Researcher: The target is a monooxygenase from Arthrobacter, possibly just one domain: MLNLVIFDFPFEGPFGAEMATAFAPLAAEIDKQPGLIWKVWTEKPGEKAAGGVYLFADAAAADDFIELHSARLESLGVKGVAINQHEVNEPLTAITNASLSRD

The starting minibinder is: NNYNSEEEKKQVEKLRKILKELIERYKKEGKDEKYIKSLEFILEKLEKGEKKISAIFLFMVLKVSAPDEKMLKEAKEIYEFFKNN

The predicted pose of the binder on its target:
């Protein structure tokens, strides 16, 4: 069953194009994460927050990533990480035209 | 603790050396340009005096792409120095 994961955390920057340049190597590594279908990178520059919305093929893949990525963020000094994990209503999501498969 | 200005200078020199060496190496190896651009951005931050954030970002890049264990270990030690100081 598809699992959606939301990370949200305080983040001092950079944002936008600078964030994209600095974090492109991490994005390339995340793209290789087992079971990842896609990630939307999110940010709130005015509120000094960043995060991501991830779609995983199943709960096990989501759980593995949550453990790995939480440890990664902790090692980089990020505090106050909020994580939400939900199952996906696939029939309704298909009507609203979201991609639920890789490629 | 801000008690080792000379030690800080040593760590900045190590950081600069790793960044320049890695950029040159990745260019010669034809590594994906996104890694090179990230490292060049980090070097630019370092040259503007942003020591701590440069150490954090280099460590992050090397965690996902390190060419050898020695370089990753050195980057981690530099990161830990600035994280604790």
């Amino acid at each position: 069953m598809l699992n959606l994961v939301i990370f949200d955390f305080p983040f001092e920057g950079p944002f936008g194009a600078e964030m994209a340049t600095a974090f492109a190597p991490l994005a390339a590594e995340i793209d290789k994460q087992p079971g990842l279908i896609w990630k939307v990178w999110t940010e709130k520059p005015g509120e000094k927050a960043a995060g991501g919305v991830y779609l995983f093929a199943d709960a096990a893949a989501a759980d593995d990533f949550i453990e790995l990525h939480s440890a990664r963020l902790e090692s980089l000094g990020v505090k106050g990480v909020a994580i939400n994990q939900h199952e996906v209503n696939e029939p309704l999501t298909a009507i609203t035209n979201a991609s639920l498969s890789r490629d | 603790n801000n008690y080792n200005s000379e030690e800080e200078k040593k760590q900045v020199e190590k950081l600069r050396k790793i960044l320049k060496e890695l950029i040159e190496r990745y260019k010669k190896e034809g590594k994906d340009e996104k890694y090179i651009k990230s490292l060049e951005f980090i070097l630019e931050k370092l040259e503007k005096g942003e020591k701590k954030i440069s150490a954090i970002f280099l460590f992050m890049v090397l965690k996902v792409s390190a060419p050898d264990e020695k370089m990753l270990k050195e980057a981690k030690e530099i990161y830990e120095f600035f994280k604790n100081n």

Where do they meet?

Modeller: The binder's second helix lies along the target's helical stretch from Glu18 to Pro25. Its third faces target Pro14, Phe23, Glu29 and Leu76, and its fourth reaches target Ser75. Every structure and binding change here is computed, not measured.

Researcher: Briefly: V12I+K17E+K34P and predicted binding?

Modeller: Impairs it greatly, leaving no reliable pose. Binder Val12 and Lys17 have no stable target contact, while Lys34 rests on target Ala24. Proline may disturb the second helix, but its effect isn't isolated.

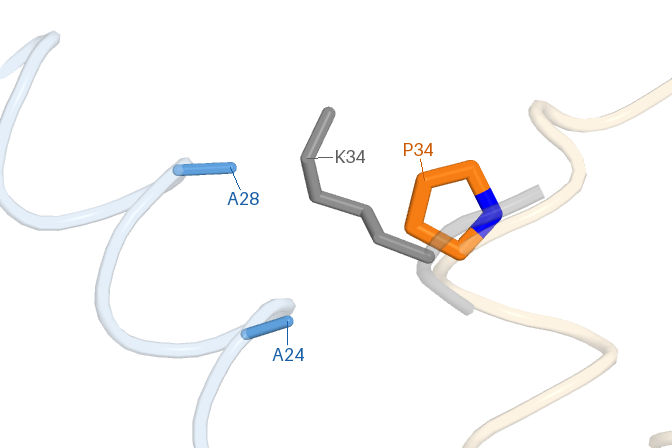
K34P near target Ala24 and Ala28, with the old side chain gray, the new one orange and target residues blue. Only one of the repeated predictions is pictured each time, with dashes for its possible hydrogen bonds; a bond that most other predictions lack is treated as absent in the text.

Researcher: What happens to predicted binding if we go with F59Y?

Modeller: It's roughly unchanged. Binder Phe59, on the third helix, has no lasting contact. Tyrosine reaches target Leu76, apparently to little benefit.

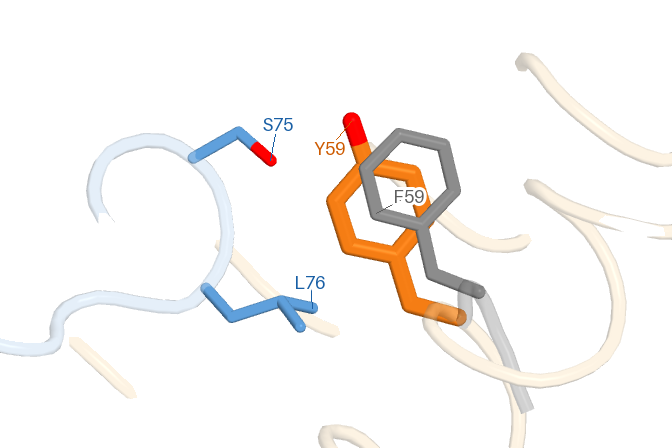
F59Y near target Ser75 and Leu76.

Researcher: Is F57Q a predicted improvement or regression over the working design?

Modeller: A large regression. Binder Phe57 sits against target Pro14, Ala22 and Phe23, and with glutamine the placement becomes uncertain. A polar amide probably suits that nonpolar patch poorly.

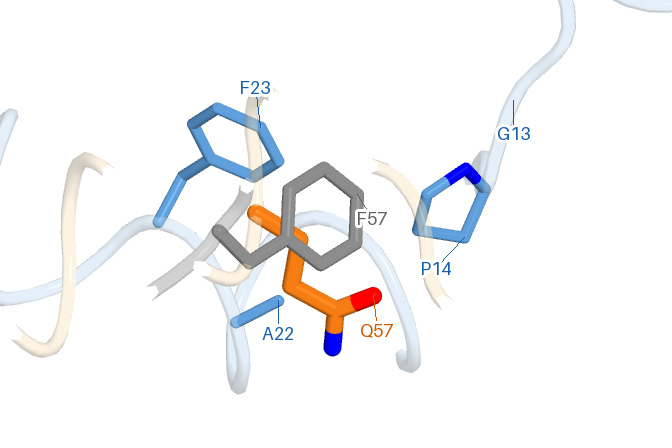
F57Q among target Gly13, Pro14, Ala22 and Phe23.

Researcher: Does V64Y make the modelled binder stickier?

Modeller: No, less sticky. Binder Val64 fits against target Pro25 and Glu29. Tyrosine gives no dependable pose, perhaps because its ring is too bulky there.

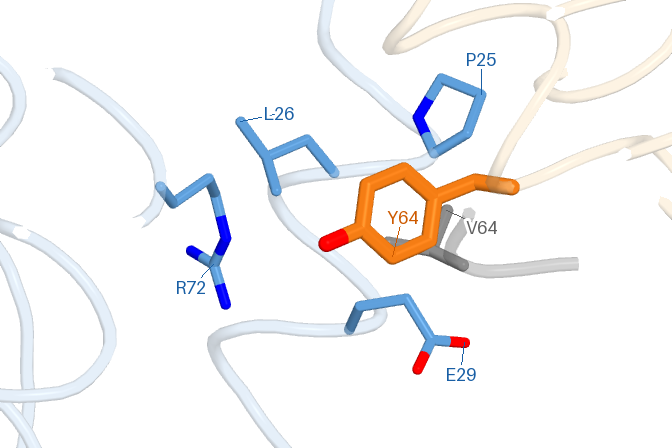
V64Y near target Pro25, Leu26, Glu29 and Arg72.

Researcher: Is my colleague right that K63I is predicted to bind more poorly than the working design?

Modeller: Yes, and the pose becomes uncertain. Binder Lys63 only grazes target Ser75, so the contacts don't explain the loss.

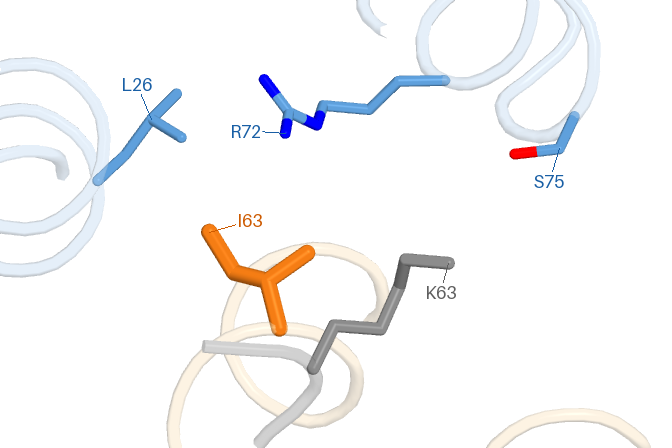
K63I near target Leu26, Arg72 and Ser75.

Researcher: M60A and predicted binding?

Modeller: Impairs it, with no clear docking. Binder Met60 nestles against target Phe23 and Leu76, and alanine is probably too short to fill that hydrophobic space.

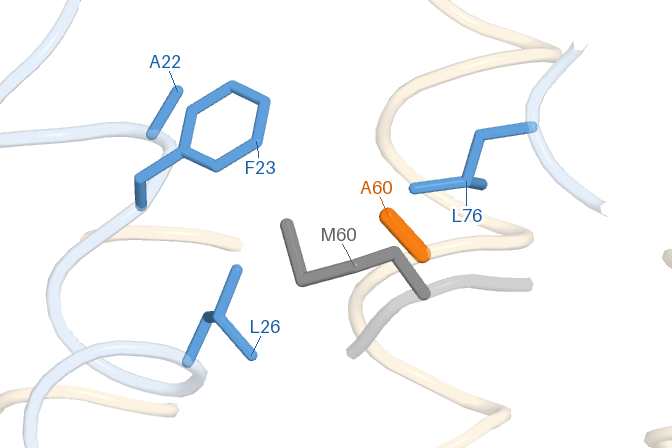
M60A facing target Ala22, Phe23, Leu26 and Leu76.

Researcher: What happens if we go with M60F?

Modeller: Predicted binding gets weaker, again without a reliable pose. Since a smaller and a bulkier hydrophobic residue both lose, methionine's flexible shape likely matters between target Phe23 and Leu76.

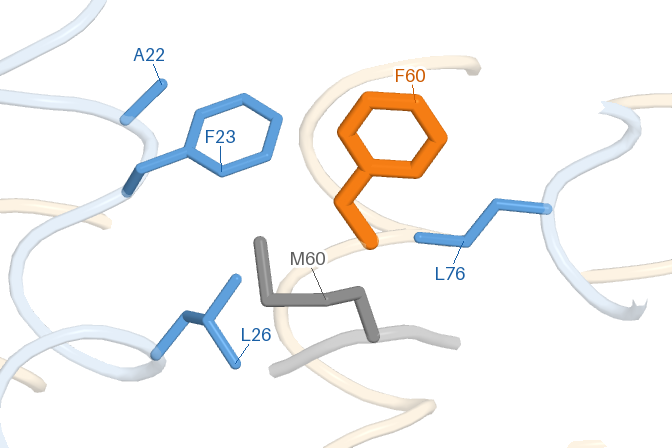
M60F facing target Ala22, Phe23, Leu26 and Leu76.

Researcher: Is K34I an improvement or a regression?

Modeller: A predicted improvement, so it joins the working design. Both side chains touch target Ala24. With the partner unchanged, I infer that compact, uncharged isoleucine suits alanine's methyl group better than lysine does.

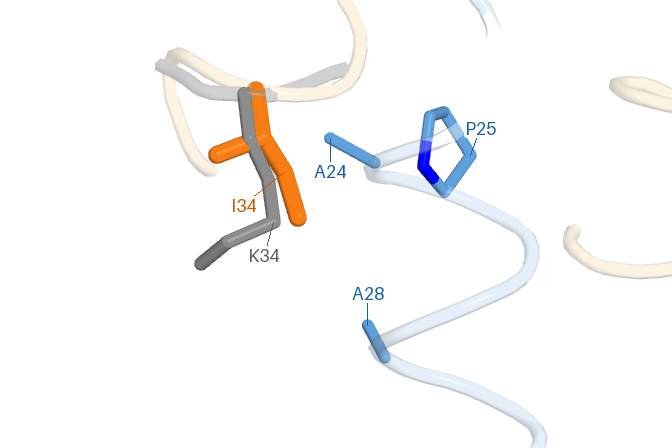
K34I near target Ala24, Pro25 and Ala28.

Researcher: Does I56V+F59Y+V64S make it stickier?

Modeller: No, it's predicted to be far less sticky, with no trustworthy pose. In the working design, binder Ile56 leans on target Leu76, Phe59 skims Ser75 and Leu76, and Val64 meets Pro25, Leu26 and Glu29. F59Y alone was neutral earlier, so I suspect the reduced nonpolar surface at 56 or 64.

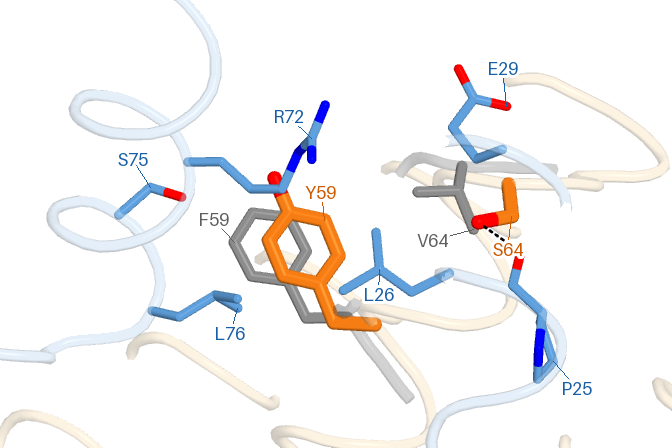
V64S and F59Y near target Pro25, Leu26, Glu29, Arg72, Ser75 and Leu76.

Researcher: My colleague expects F41T+I56L+Y79R to bind more poorly. Is that so?

Modeller: Yes, far more poorly in the prediction, and its placement is unresolved. Binder Phe41 covers target Glu18, Thr21 and Ala22, Ile56 touches Leu76, and Tyr79 hydrogen-bonds to the backbone of target Ser75 and Gly77. Losing either ring could hurt, but the mutations can't be separated.

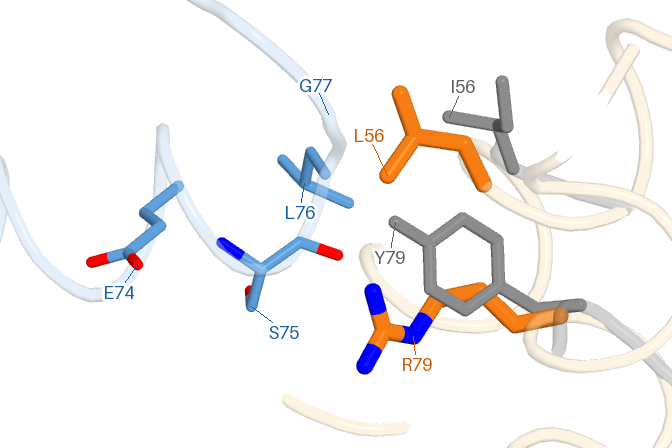
Y79R and I56L, overlaid on the working design's pose, near target Glu74, Ser75, Leu76 and Gly77.

Researcher: Briefly: I34K+S38I+F59L and predicted binding?

Modeller: Impairs it badly, leaving no convincing pose. Restoring binder Lys34 undoes the earlier gain beside target Ala24. Binder Ser38 hydrogen-bonds to the backbone of target Ala22, which isoleucine's side chain cannot do, and it may also crowd Pro25. Binder Phe59 has only glancing contacts to lose.

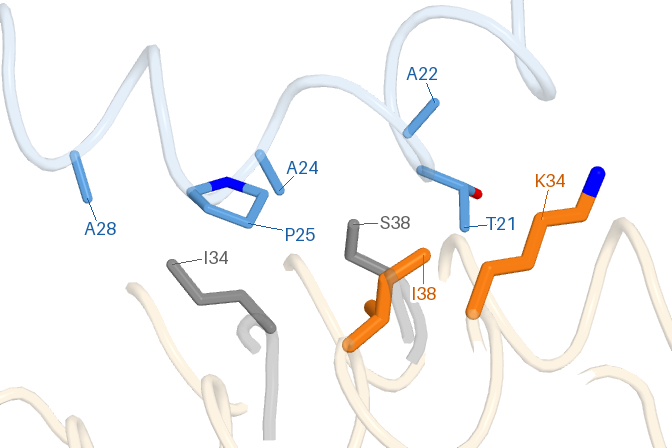
S38I and I34K near target Thr21, Ala22, Ala24, Pro25 and Ala28.

Researcher: What happens with V12I+I56M?

Modeller: Predicted binding improves, and both mutations are kept. Binder position 12 still makes no stable contact. At 56, isoleucine's packing against target Leu76 gives way to methionine's light touch on Phe11 and Leu76. Binder Met60 gains target Leu26, while Tyr79 loses its hydrogen bonds to Ser75 and Gly77. The interface may settle differently, but neither mutation can take sole credit.

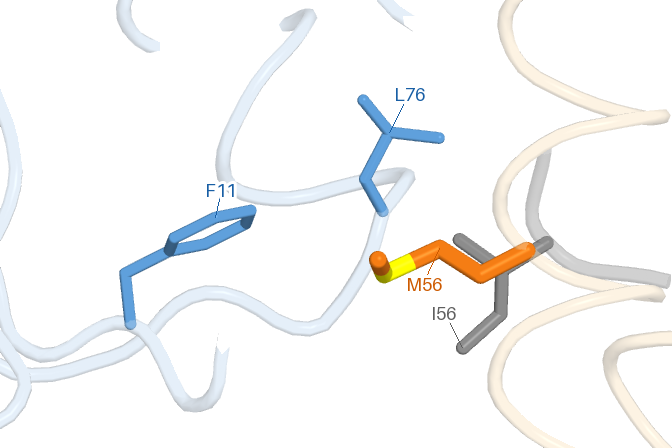
I56M near target Phe11 and Leu76.

Researcher: Is F57L+Y79L+K83L an improvement or a regression?

Modeller: A large predicted improvement, and all three carry forward. Binder Leu57 keeps phenylalanine's partners, target Pro14, Ala22 and Phe23. On the fourth helix, Leu79 stays against target Leu76, giving up tyrosine's hydrogen bond to that residue's backbone, and Leu83 meets target Gly77, where lysine had no steady partner. Binder Met56 also settles onto target Phe11. Better nonpolar fit is a plausible reason, though no single leucine is isolated.

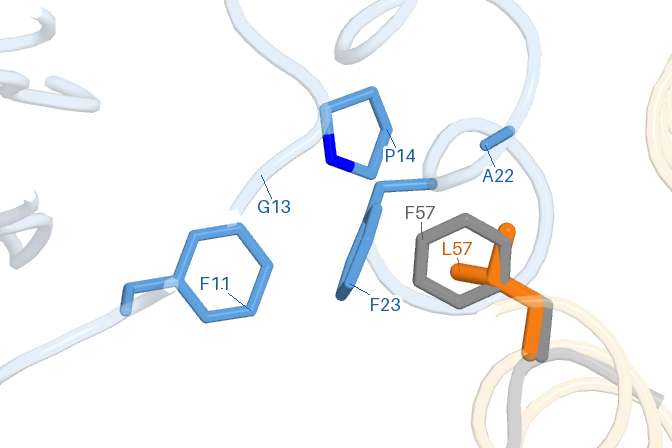
F57L among target Phe11, Gly13, Pro14, Ala22 and Phe23.

Researcher: Does F41R make it stickier?

Modeller: No, much less sticky in the prediction. Binder Phe41 now spans target Pro14, Glu18, Thr21 and Ala22, whereas arginine retains only Thr21. No salt bridge to Glu18 appears, so broad nonpolar coverage seems to count for more than charge here.

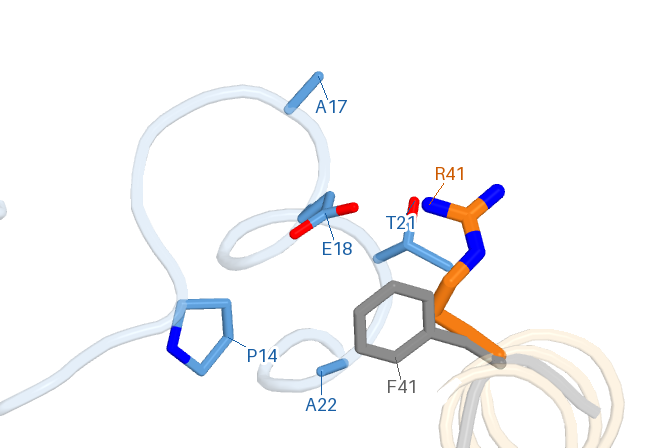
F41R near target Pro14, Ala17, Glu18, Thr21 and Ala22.

Researcher: Is my colleague right to expect poorer binding from I34F+M56N+L57M?

Modeller: Yes, it's predicted to be far poorer, with no secure pose. Binder Ile34 touches target Ala24, Leu57 meets Pro14, Ala22 and Phe23, and Met56 now lies against Phe11, Phe23 and Leu76. Polar asparagine in that greasy cluster is my main suspect, though the other mutations may contribute.

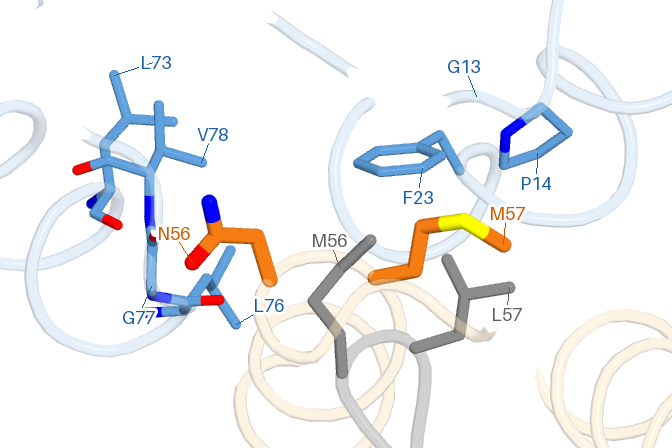
M56N and L57M, overlaid on the working design's pose, near target Gly13, Pro14, Phe23, Leu73, Leu76, Gly77 and Val78.

Researcher: F59M+L83I and predicted binding?

Modeller: Essentially no effect, so the working design stays. Binder position 59 trades target Ser75 for Leu76, and Ile83 only brushes target Gly77, where leucine sits more firmly. Either both changes are minor or they offset each other.

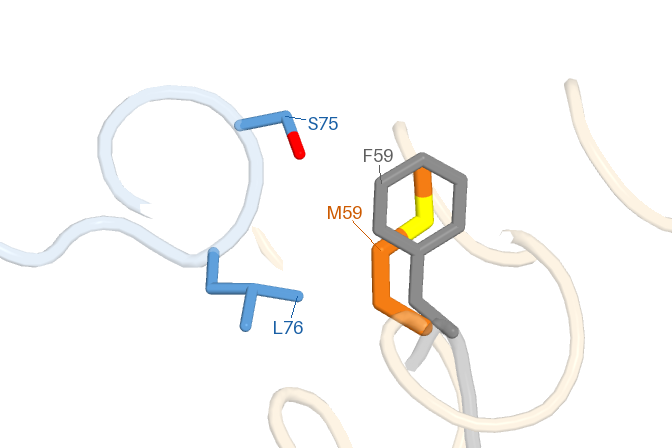
F59M near target Ser75 and Leu76.

Researcher: What happens if we go with I34F+Y35L+F59Y?

Modeller: Predicted binding gets much weaker. Yet binder position 34 still touches target Ala24, 35 still touches Pro25, and 59 adds Leu76 to Ser75, so the contacts don't account for it. Given F59Y's earlier neutrality, I suspect the altered shapes at 34 or 35.

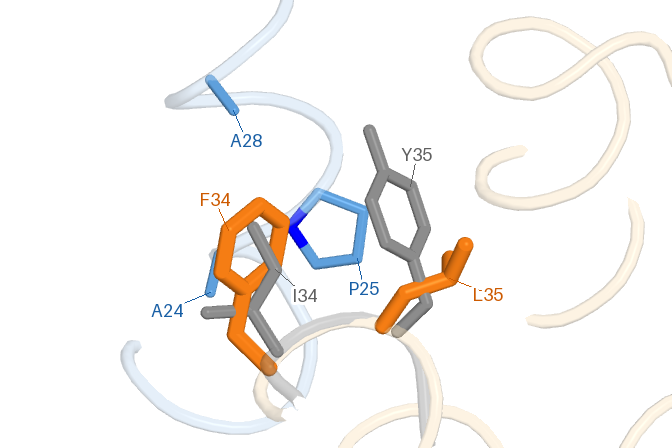
I34F and Y35L near target Ala24, Pro25 and Ala28.

Researcher: Which design comes out best overall?

Modeller: The one carrying V12I+K34I+I56M+F57L+Y79L+K83L: NNYNSEEEKKQIEKLRKILKELIERYKKEGKDEIYIKSLEFILEKLEKGEKKISAMLLFMVLKVSAPDEKMLKEAKEILEFFLNN

Its modelled interface is confident, and it is predicted to bind far better than the start.

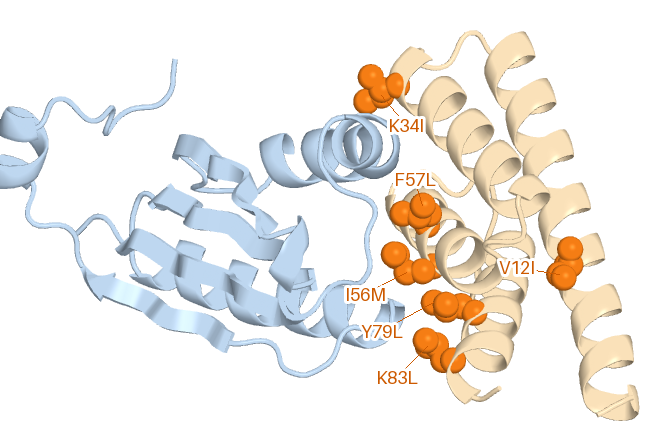
The final complex, with the target pale blue, the binder pale orange and side chains that differ from the start as orange spheres.

Researcher: So what does this target want from a binder?

Modeller: The predictions favor closely fitted nonpolar side chains. On the binder's third helix, Met56, Leu57 and Met60 together cover target Phe11, Pro14, Ala22, Phe23, Leu26 and Leu76, while compact Val64 meets Pro25 and Glu29. On the second, they favor Ile34 against target Ala24 and an aromatic Phe41 across Pro14 and Glu18 to Ala22. That helix also keeps Tyr35 on target Pro25, small Ser38 hydrogen-bonded to Ala22's backbone, and Lys45 in a salt bridge with Glu18, though none was tested alone. Binder Leu79 and Leu83 extend the coverage to target Leu76 and Gly77, with benefit seen only alongside Leu57.

Binder position 59 appears tolerant. The predictions argue against glutamine at 57, arginine at 41, tyrosine at 64, alanine or phenylalanine at 60, and isoleucine at 63. From combined mutations only, they also caution against a polar residue at 56, bulk at 38, and proline or phenylalanine at 34.